Nanobody variants against a RelE/ParE family toxin

Our target is a type II toxin-antitoxin system RelE/ParE family toxin from Micrococcaceae: MTSLRVVTTKQADADINAATDHYVAQGNTKAALGFVDTLEEAKTLLSKHPHLGSLRFAIELNIAEIRAFTLQRFPYIIFYSLFADTIRIHRVLHTARDIPPRFLEN

Our starting binder is a nanobody of 124 residues: EVQLVESGGGLVQPGGSLRLSCAASGFLILLSSMSWVRQAPGKGLEWIGRITTKGDTDYNPSLESLVTISRDNSKNTLYLQMNSLRAEDTATYYCARAYLYAERYYSPDSMDVWGQGTTVTVSS

The predicted pose of the binder on its target:
Amino acid sequence: MTSLRVVTTKQADADINAATDHYVAQGNTKAALGFVDTLEEAKTLLSKHPHLGSLRFAIELNIAEIRAFTLQRFPYIIFYSLFADTIRIHRVLHTARDIPPRFLEN
Amino acid sequence: EVQLVESGGGLVQPGGSLRLSCAASGFLILLSSMSWVRQAPGKGLEWIGRITTKGDTDYNPSLESLVTISRDNSKNTLYLQMNSLRAEDTATYYCARAYLYAERYYSPDSMDVWGQGTTVTVSS
């Protein structure tokens, strides 16, 4: 089974830095380390199983083929697309802070 | 708030050595891709090198034999060791945090936190 290449947009990169900075500002170094570990695990999992992410947000966001994968143990969702053999991570958003509640209902 | 503060600059004679420090606060350098960048008077920014979260280093090929980047995660501090300094190494030296997964990690556009810089003057 071939692993796909996983890339991040500049905006996703900024989201990731903001998330780790948030945990460090809270004095929670363990959560900052755990977040990065969990994100790396998710990237590896998606590289092998690119269709795991839900299409439930595609209609609500008016973005065809956008997929959403919820991180284990952290309240963040990876929004990504799959084109050819590349997974492109567009955003890494906090469920309570970055996503309007109406998109989380259902 | 995230901050980087460089120190250790000053006057040094040609052929000398100097070690610069960059103290980070508000984030963990062990979770960051960190770079050193310099700007000679009247010139643009020149990328020196970086250290990854795993401790791997990459250097500008033109400077590779003259510099070494290291870090001390327990002190949250990044270092730049410079040897065999020449007059053309006179510059303001900055440390910067690059976005964790940026492909063009050597580009200033991939850096979200900058220090104020420390000036190194190489003169007789």
């Amino acid at each position: 089974m071939t692993s796909l290449r996983v890339v991040t947009t500049k905006q996703a990169d900024a989201d990731i830095n903001a998330a780790t900075d948030h945990y460090v500002a809270q004095g929670n170094t363990k959560a900052a380390l755990g977040f990065v570990d969990t994100l790396e695990e998710a990237k590896t999992l998606l590289s092998k199983h690119p269709h795991l992410g839900s299409l439930r947000f595609a209609i609500e966001l008016n973005i065809a083929e956008i997929r959403a994968f919820t991180l284990q143990r952290f309240p963040y969702i990876i929004f990504y697309s799959l084109f050819a053999d590349t997974i492109r991570i567009h955003r890494v958003l906090h469920t309570a802070r970055d996503i309007p509640p109406r998109f989380l209902e259902n | 708030e995230v901050q980087l503060v460089e120190s250790g600059g000053g006057l040094v004679q040609p052929g000398g050595s100097l070690r610069l420090s960059c103290a980070a606060s508000g984030f963990l350098i062990l979770l960051s891709s960190m770079s050193w960048v310099r700007q000679a008077p009247g010139k643009g920014l020149e990328w020196i090198g970086r250290i990854t979260t795993k401790g791997d280093t990459d250097y500008n090929p033109s400077l590779e034999s003259l510099v070494t980047i290291s870090r001390d995660n327990s002190k949250n501090t990044l270092y730049l060791q410079m040897n065999s300094l020449r007059a053309e190494d006179t510059a303001t030296y900055y440390c910067a945090r690059a976005y964790l997964y940026a492909e063009r990690y050597y580009s200033p556009d991939s850096m979200d936190v900058w220090g104020q810089g420390t000036t190194v003057t190489v003169s007789s």

The structures and binding effects we will discuss may be plausible, but all are computed and none is measured. Residues are numbered sequentially along each chain, without an antibody numbering scheme.

The site is mostly helical, running from target K10 to K43, with a strand contributing R5, V7 and T8. From the binder's CDR1, L28 and L31 cover a largely nonpolar patch made of target V24, T29, A32, L33 and V36. In CDR3, Y99 rests on target K10, D13 and A14, while Y101 lies against target T8, I16, E40 and K43. Binder R97 and E103 form salt bridges with target D21 and R5, respectively, and binder D112 hydrogen-bonds to target N17. We compare each mutant with the best design so far, which we call the template.

1. We begin with A to G at position 98, in CDR3, where the alanine only grazes target N17. If the binder is edited this way, it is predicted to bind more strongly, and the mutant becomes the template. The glycine also just grazes N17, so contacts do not explain the gain. Perhaps losing the methyl group lets the base of the loop settle more comfortably.

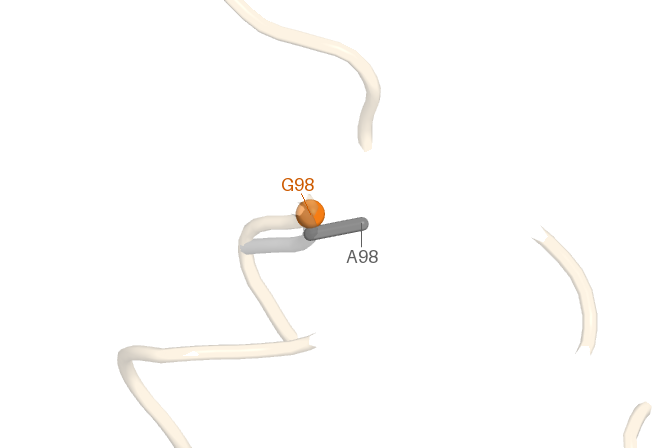
A to G at position 98, with the old side chain gray and the new one orange; target residues, blue in close-ups, are too distant to be drawn here. These views use one predicted model apiece and draw its polar contacts as dashes; the text counts only contacts that most of the models share.

2. Take G to Y at position 26, a CDR1 residue in marginal contact with target D21 and V24. Predicted affinity is about maintained, and the template keeps its glycine. The tyrosine is just as marginal against the same residues, which suggests that there is room for a ring here but little for it to do.

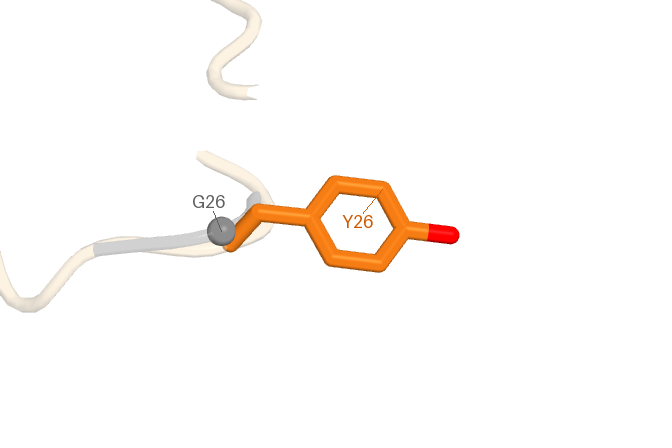
G to Y at position 26, with no target residue near enough to be drawn.

3. Now consider Y to N at position 101. In the template, this tyrosine lies against target T8, I16, L39, E40 and K43 and hydrogen-bonds to E40. In terms of predicted binding, the replacement makes the binder far inferior to the template. No reliable bound arrangement emerges. Asparagine can form hydrogen bonds, but it is probably too short and polar to fill the space the ring leaves.

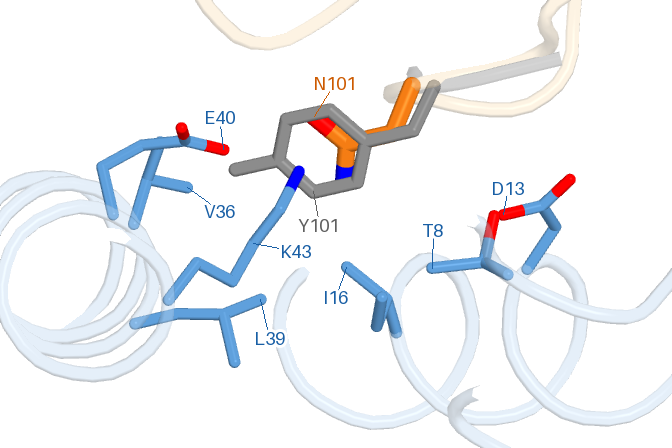
Y to N at position 101, among target residues including I16, E40 and K43.

4. With Y to K at position 101, we replace the same ring, with its packing around target I16 and its hydrogen bond to E40. Modelled against the target, this mutant shows a large loss in affinity. It cannot be placed with confidence. Lysine might in principle pair with E40, but a flexible, charged chain seems a poor substitute for a broad aromatic face.

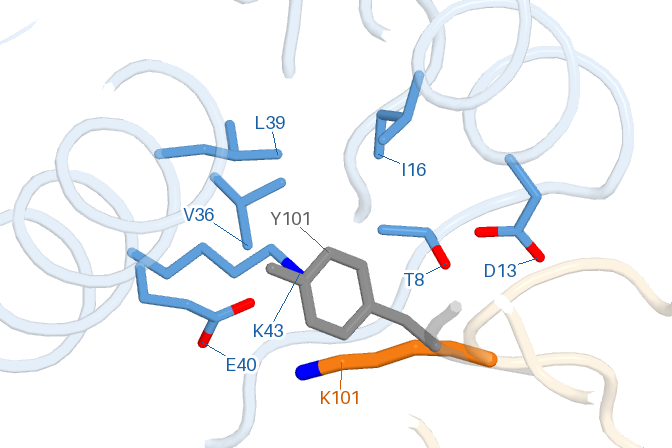
Y to K at position 101, with target residues including L39, E40 and K43.

5. We turn to R to P at position 97, where the arginine leans on target N17 and forms the salt bridge with D21. So, this mutant versus the template: the mutant is expected to bind far more weakly. Its position on the target is uncertain. Proline removes the positive charge and constrains the backbone, and either could be responsible.

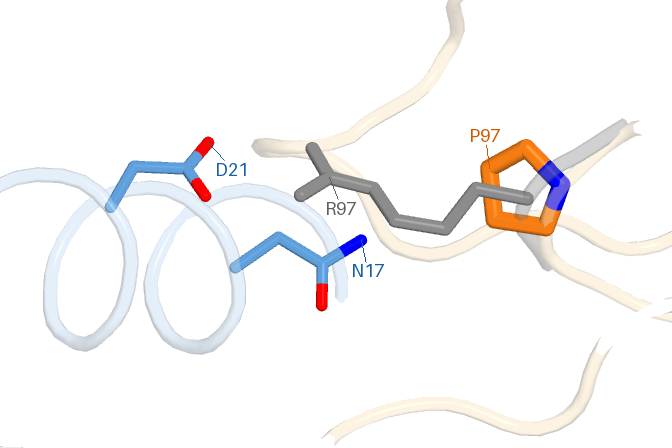
R to P at position 97, laid onto the template's pose beside target N17 and D21.

6. Next comes R to K at position 97, again replacing the partner of target N17 and D21. The binder bearing lysine is predicted to stick far worse than the template. It has no dependable pose, even though the charge is preserved. We can infer that the site needs arginine's reach or its flat guanidinium group, which can engage a carboxylate through paired hydrogen bonds.

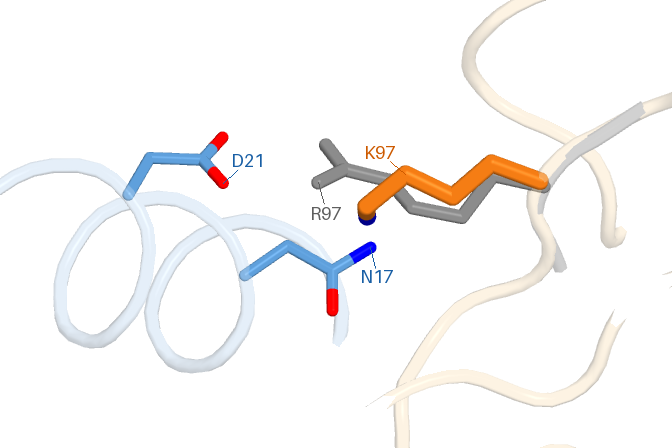
R to K at position 97, superimposed on the template's pose with target N17 and D21.

7. Consider Y to R at position 99, whose ring rests on target K10, D13 and A14. If we make this replacement, the binder is expected to bind much less strongly. The modelled complex is too uncertain to give us contacts. Although D13 offers a negative charge, arginine would also sit near the positive K10, and it probably cannot reproduce the ring's packing.

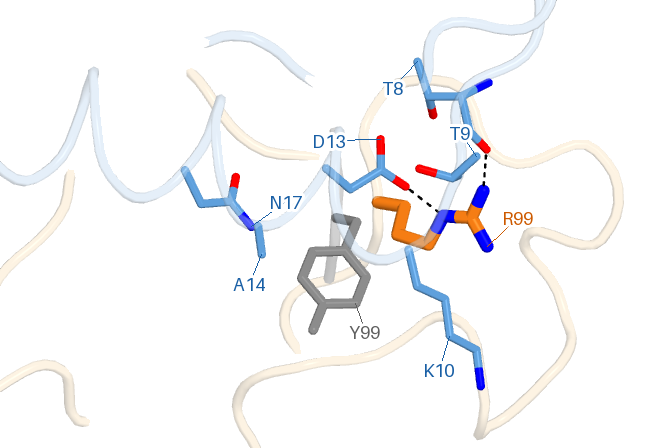
Y to R at position 99, with target residues including K10, D13 and A14.

8. In CDR1 we have L to F at position 30, where the leucine only brushes target L33. Computed affinity is greatly worsened. Yet the phenylalanine makes fuller contact with L33, so the contacts alone do not account for the result. The larger, stiffer side chain may disturb the loop or the way it sits against the helix.

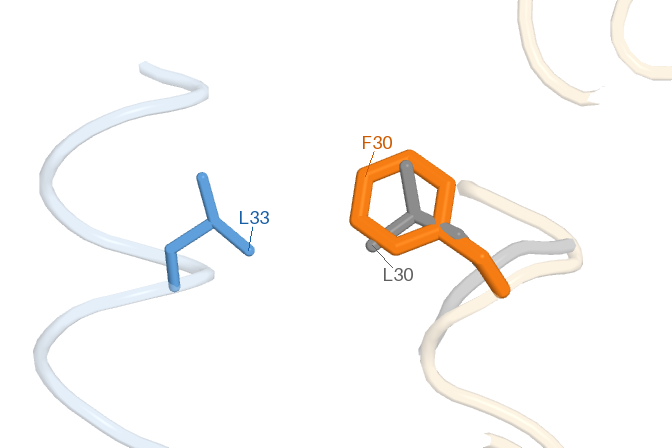
L to F at position 30, beside target L33.

9. Now take Y to H at position 99, replacing the ring that covers target K10, D13 and A14. For binding the target, the prediction makes this mutant inferior to the template. Histidine keeps the packing against D13 and adds a hydrogen bond to target N17, while binder L100 gains contact with target V36. Those additions apparently fail to repay what the smaller ring gives up at K10 and A14.

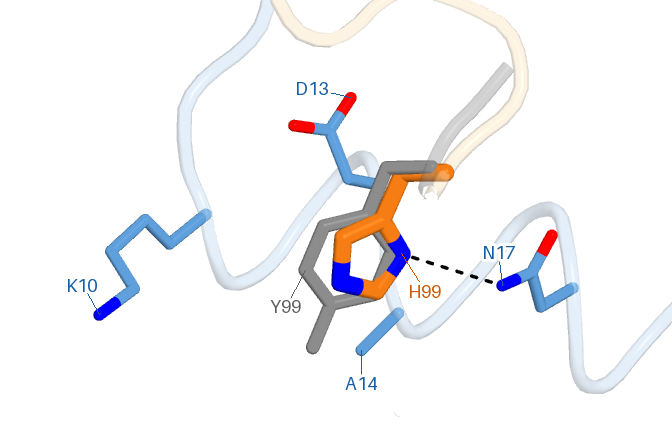
Y to H at position 99, with target K10, D13, A14 and N17.

10. One residue along is L to N at position 100, where the leucine lightly touches target I16, N17 and V36. Assessed against the target, the mutant shows a large loss in predicted affinity. Asparagine retains only a faint touch on N17, and neighbouring binder Y101 loses its packing against target L39 and K43. The leucine probably suits the nonpolar surface of I16 and V36 and helps hold that tyrosine in place.

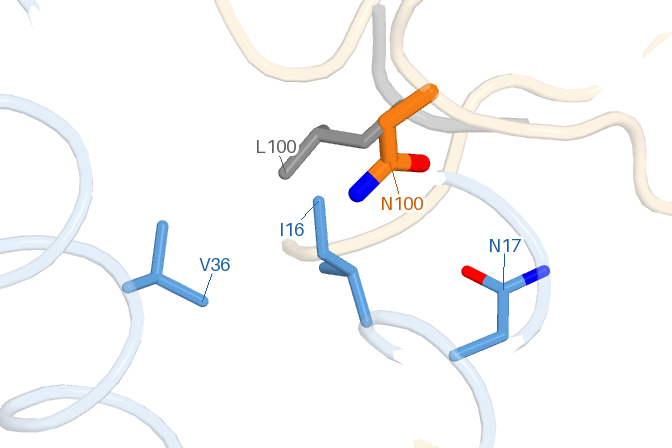
L to N at position 100, with target I16, N17 and V36.

11. We move to CDR2 for T to S at position 52, a residue with no consistent target contact. So, mutant versus template: they are predicted to bind about the same, and threonine stays. Serine makes no lasting contact either. Elsewhere, binder L100 gains packing against target V36 while binder Y99 loses it against target K10, shifts that may offset each other or simply matter little.

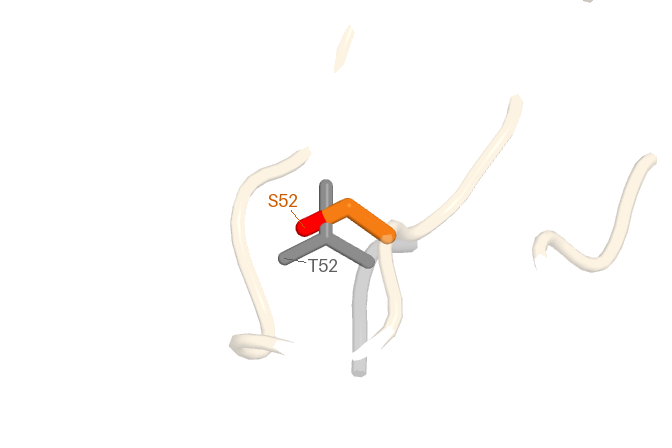
T to S at position 52, with no target residue close enough to appear.

12. Here is Y to M at position 99, where the tyrosine lies across target K10, D13 and A14. The binder bearing methionine is modelled as holding the target far worse than the template does. Methionine packs only against D13, though binder L30 picks up contact with target L33. Since histidine costs less, a flat ring may matter more here than hydrophobic character alone.

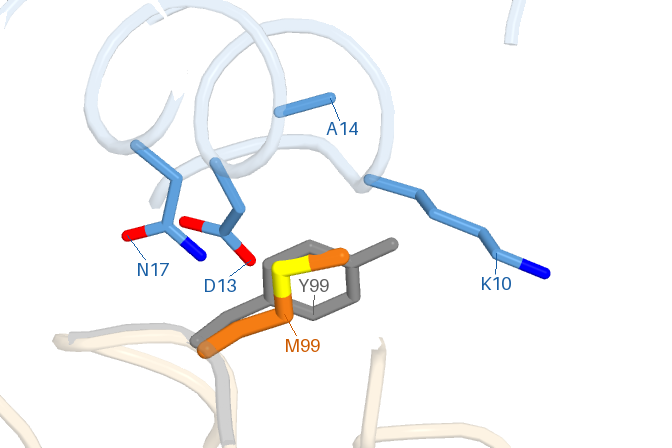
Y to M at position 99, beside target K10, D13, A14 and N17.

13. Further along CDR3 we have Y to P at position 105, where the tyrosine has no stable contact with the target. If the binder carries this replacement, it is predicted to bind less strongly. Proline has no stable contact either, so the interface offers no direct explanation. Its restricted backbone may alter the shape of the loop that presents the binding residues.

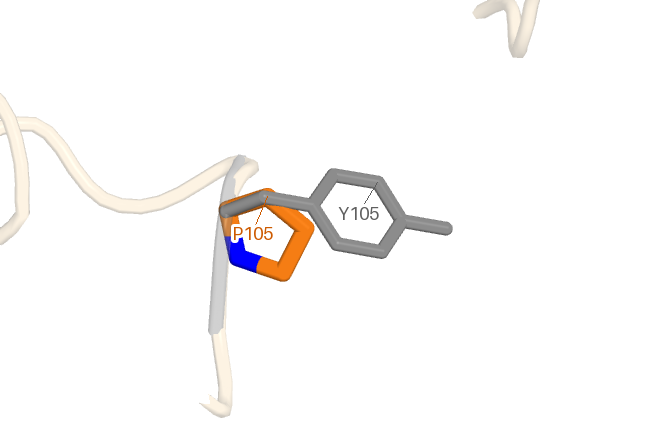
Y to P at position 105, with no target residue within drawing distance.

14. Take Y to E at position 99, once more exchanging the ring that meets target K10, D13 and A14. Predicted affinity for the target is sharply worsened. No trustworthy placement is found. Glutamate could be drawn to K10, but it would also face the negative D13. With arginine faring badly as well, this patch seems to favor a ring over a charge of either sign.

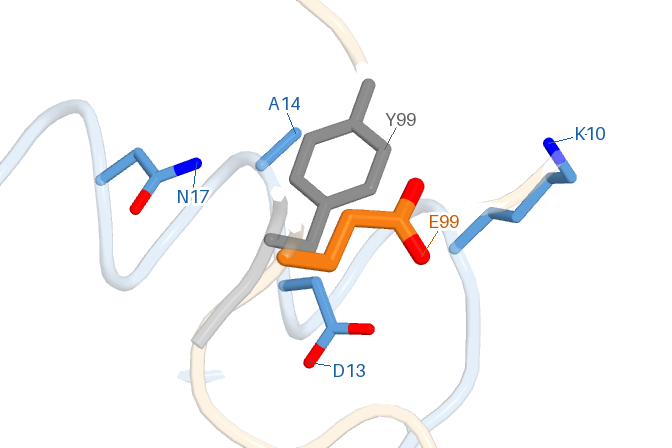
Y to E at position 99, with target K10, D13, A14 and N17.

15. Now we have R to Y at position 97, where the arginine touches target N17 and pairs with D21. In terms of expected binding, the mutant is far inferior to the template. How it would sit on the target is unresolved. Tyrosine offers bulk and a hydrogen-bond donor, but presumably neither replaces a charged guanidinium group facing D21.

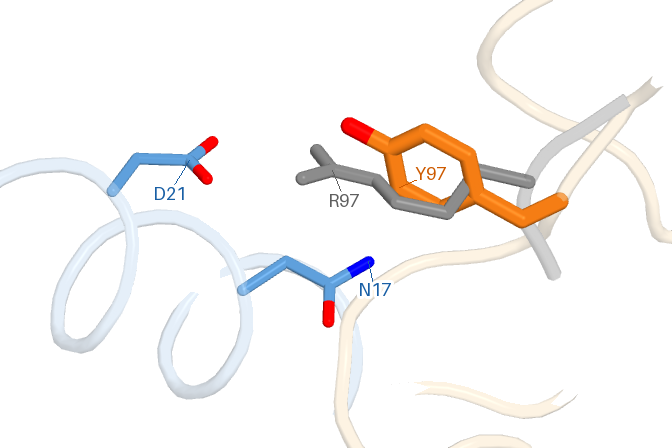
R to Y at position 97, laid onto the template's pose near target N17 and D21.

16. Consider Y to T at position 101, whose ring spans target T8, I16, L39, E40 and K43. Set against the target, this mutant gives a large computed loss in affinity. We get no reliable picture of its contacts. Threonine retains a hydroxyl, but on so short a side chain it is unlikely to reach E40, and the ring's packing surface is gone.

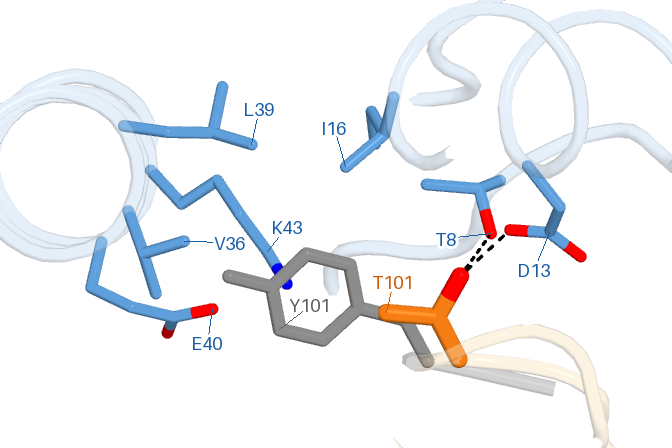
Y to T at position 101, among target residues including T8, I16 and E40.

17. Back in CDR1, we have F to I at position 27, where the phenylalanine skims target D21 and V24. So, this mutant versus the template: the mutant is predicted to bind tighter, and it becomes the template, carrying I27 along with G98. Isoleucine skims the same residues, but the backbone of binder G98 now hydrogen-bonds to target N17. The benefit may therefore be indirect, with a smaller side chain in CDR1 letting CDR3 settle against the helix.

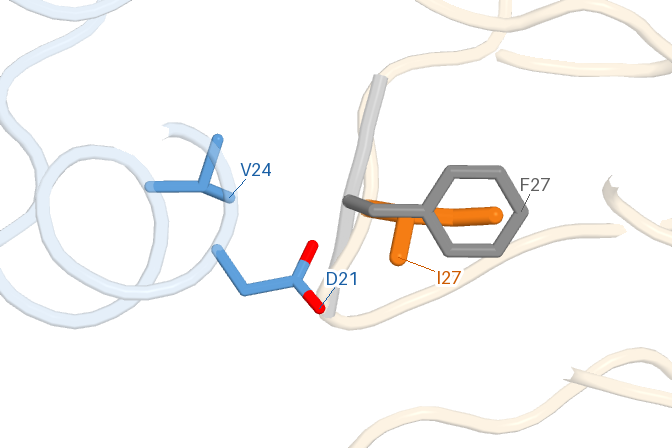
F to I at position 27, with target D21 and V24.

18. Next is Y to Q at position 101. In this template the tyrosine still contacts target T8, I16, L39, E40 and K43, with its hydrogen bond to E40. The binder bearing glutamine is expected to stick far worse than the template. Its bound position cannot be established. Glutamine reaches further than asparagine, but as with the other replacements here, polar groups seem unable to make up for the missing ring.

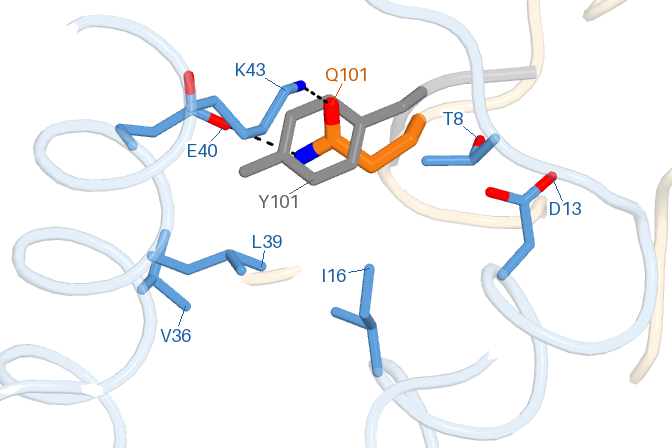
Y to Q at position 101, with target residues including I16, L39 and E40.

19. Take L to V at position 31, where the leucine sits against target A32, L33 and V36. If the binder is edited this way, it is predicted to bind more strongly, and the mutant becomes the template. Valine keeps the same partners, and binder L100 now packs against target I16. The shorter side chain probably covers the patch while allowing CDR3 a closer fit.

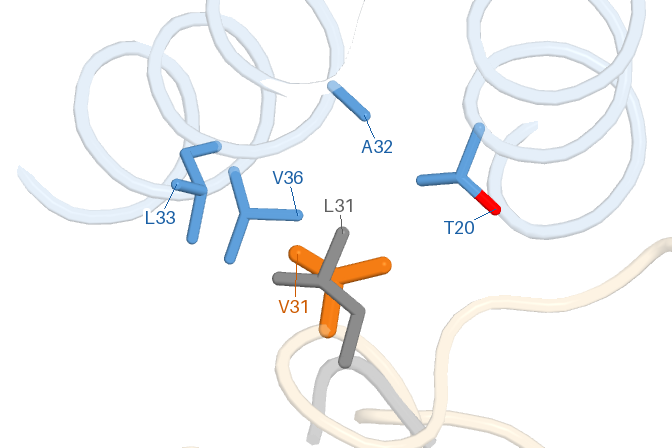
L to V at position 31, with target T20, A32, L33 and V36.

The best design overall combines A to G at position 98, F to I at position 27 and L to V at position 31. It is predicted to bind far better than the starting binder, and its interface is modelled with confidence.

Here is its sequence: EVQLVESGGGLVQPGGSLRLSCAASGILILVSSMSWVRQAPGKGLEWIGRITTKGDTDYNPSLESLVTISRDNSKNTLYLQMNSLRAEDTATYYCARGYLYAERYYSPDSMDVWGQGTTVTVSS

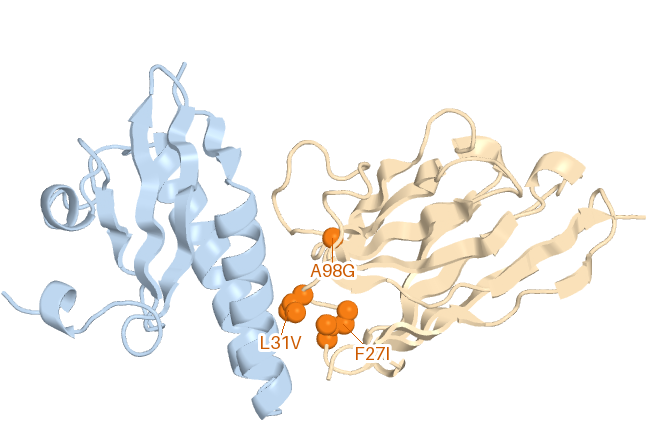
The whole final complex, with the target pale blue, the binder pale orange and the side chains that differ from the start shown as orange spheres.

So what does this target want from a binder? The predictions favor an interface built around CDR3. They call for arginine at position 97 to pair with target D21, tyrosine at 99 to lie on target K10 and D13, and a nonpolar leucine at 100 against target I16 and V36. At 101 they favor tyrosine, which packs against target I16, L39, E40 and K43 and hydrogen-bonds to E40. Glycine suits position 98, where the backbone hydrogen-bonds to target N17.

In CDR1, the predictions favor modestly sized aliphatic side chains: isoleucine at 27, leucine at 30 against target L33, and valine at 31 on target A32, L33 and V36. The final model also has binder L28 on target V24 and T29, binder E103 against target R5 and V7, and binder D112 bonded to target N17, though no mutant tests those positions.

The predictions argue against exchanging R97, even for lysine, and against trading either interface tyrosine for a smaller, flexible or charged side chain. They also disfavor asparagine at 100, phenylalanine at 30 and proline at 105. What they reward is keeping the arginine and the rings at 99 and 101, while trimming selected nonpolar side chains nearby, probably so that those anchors can seat more closely.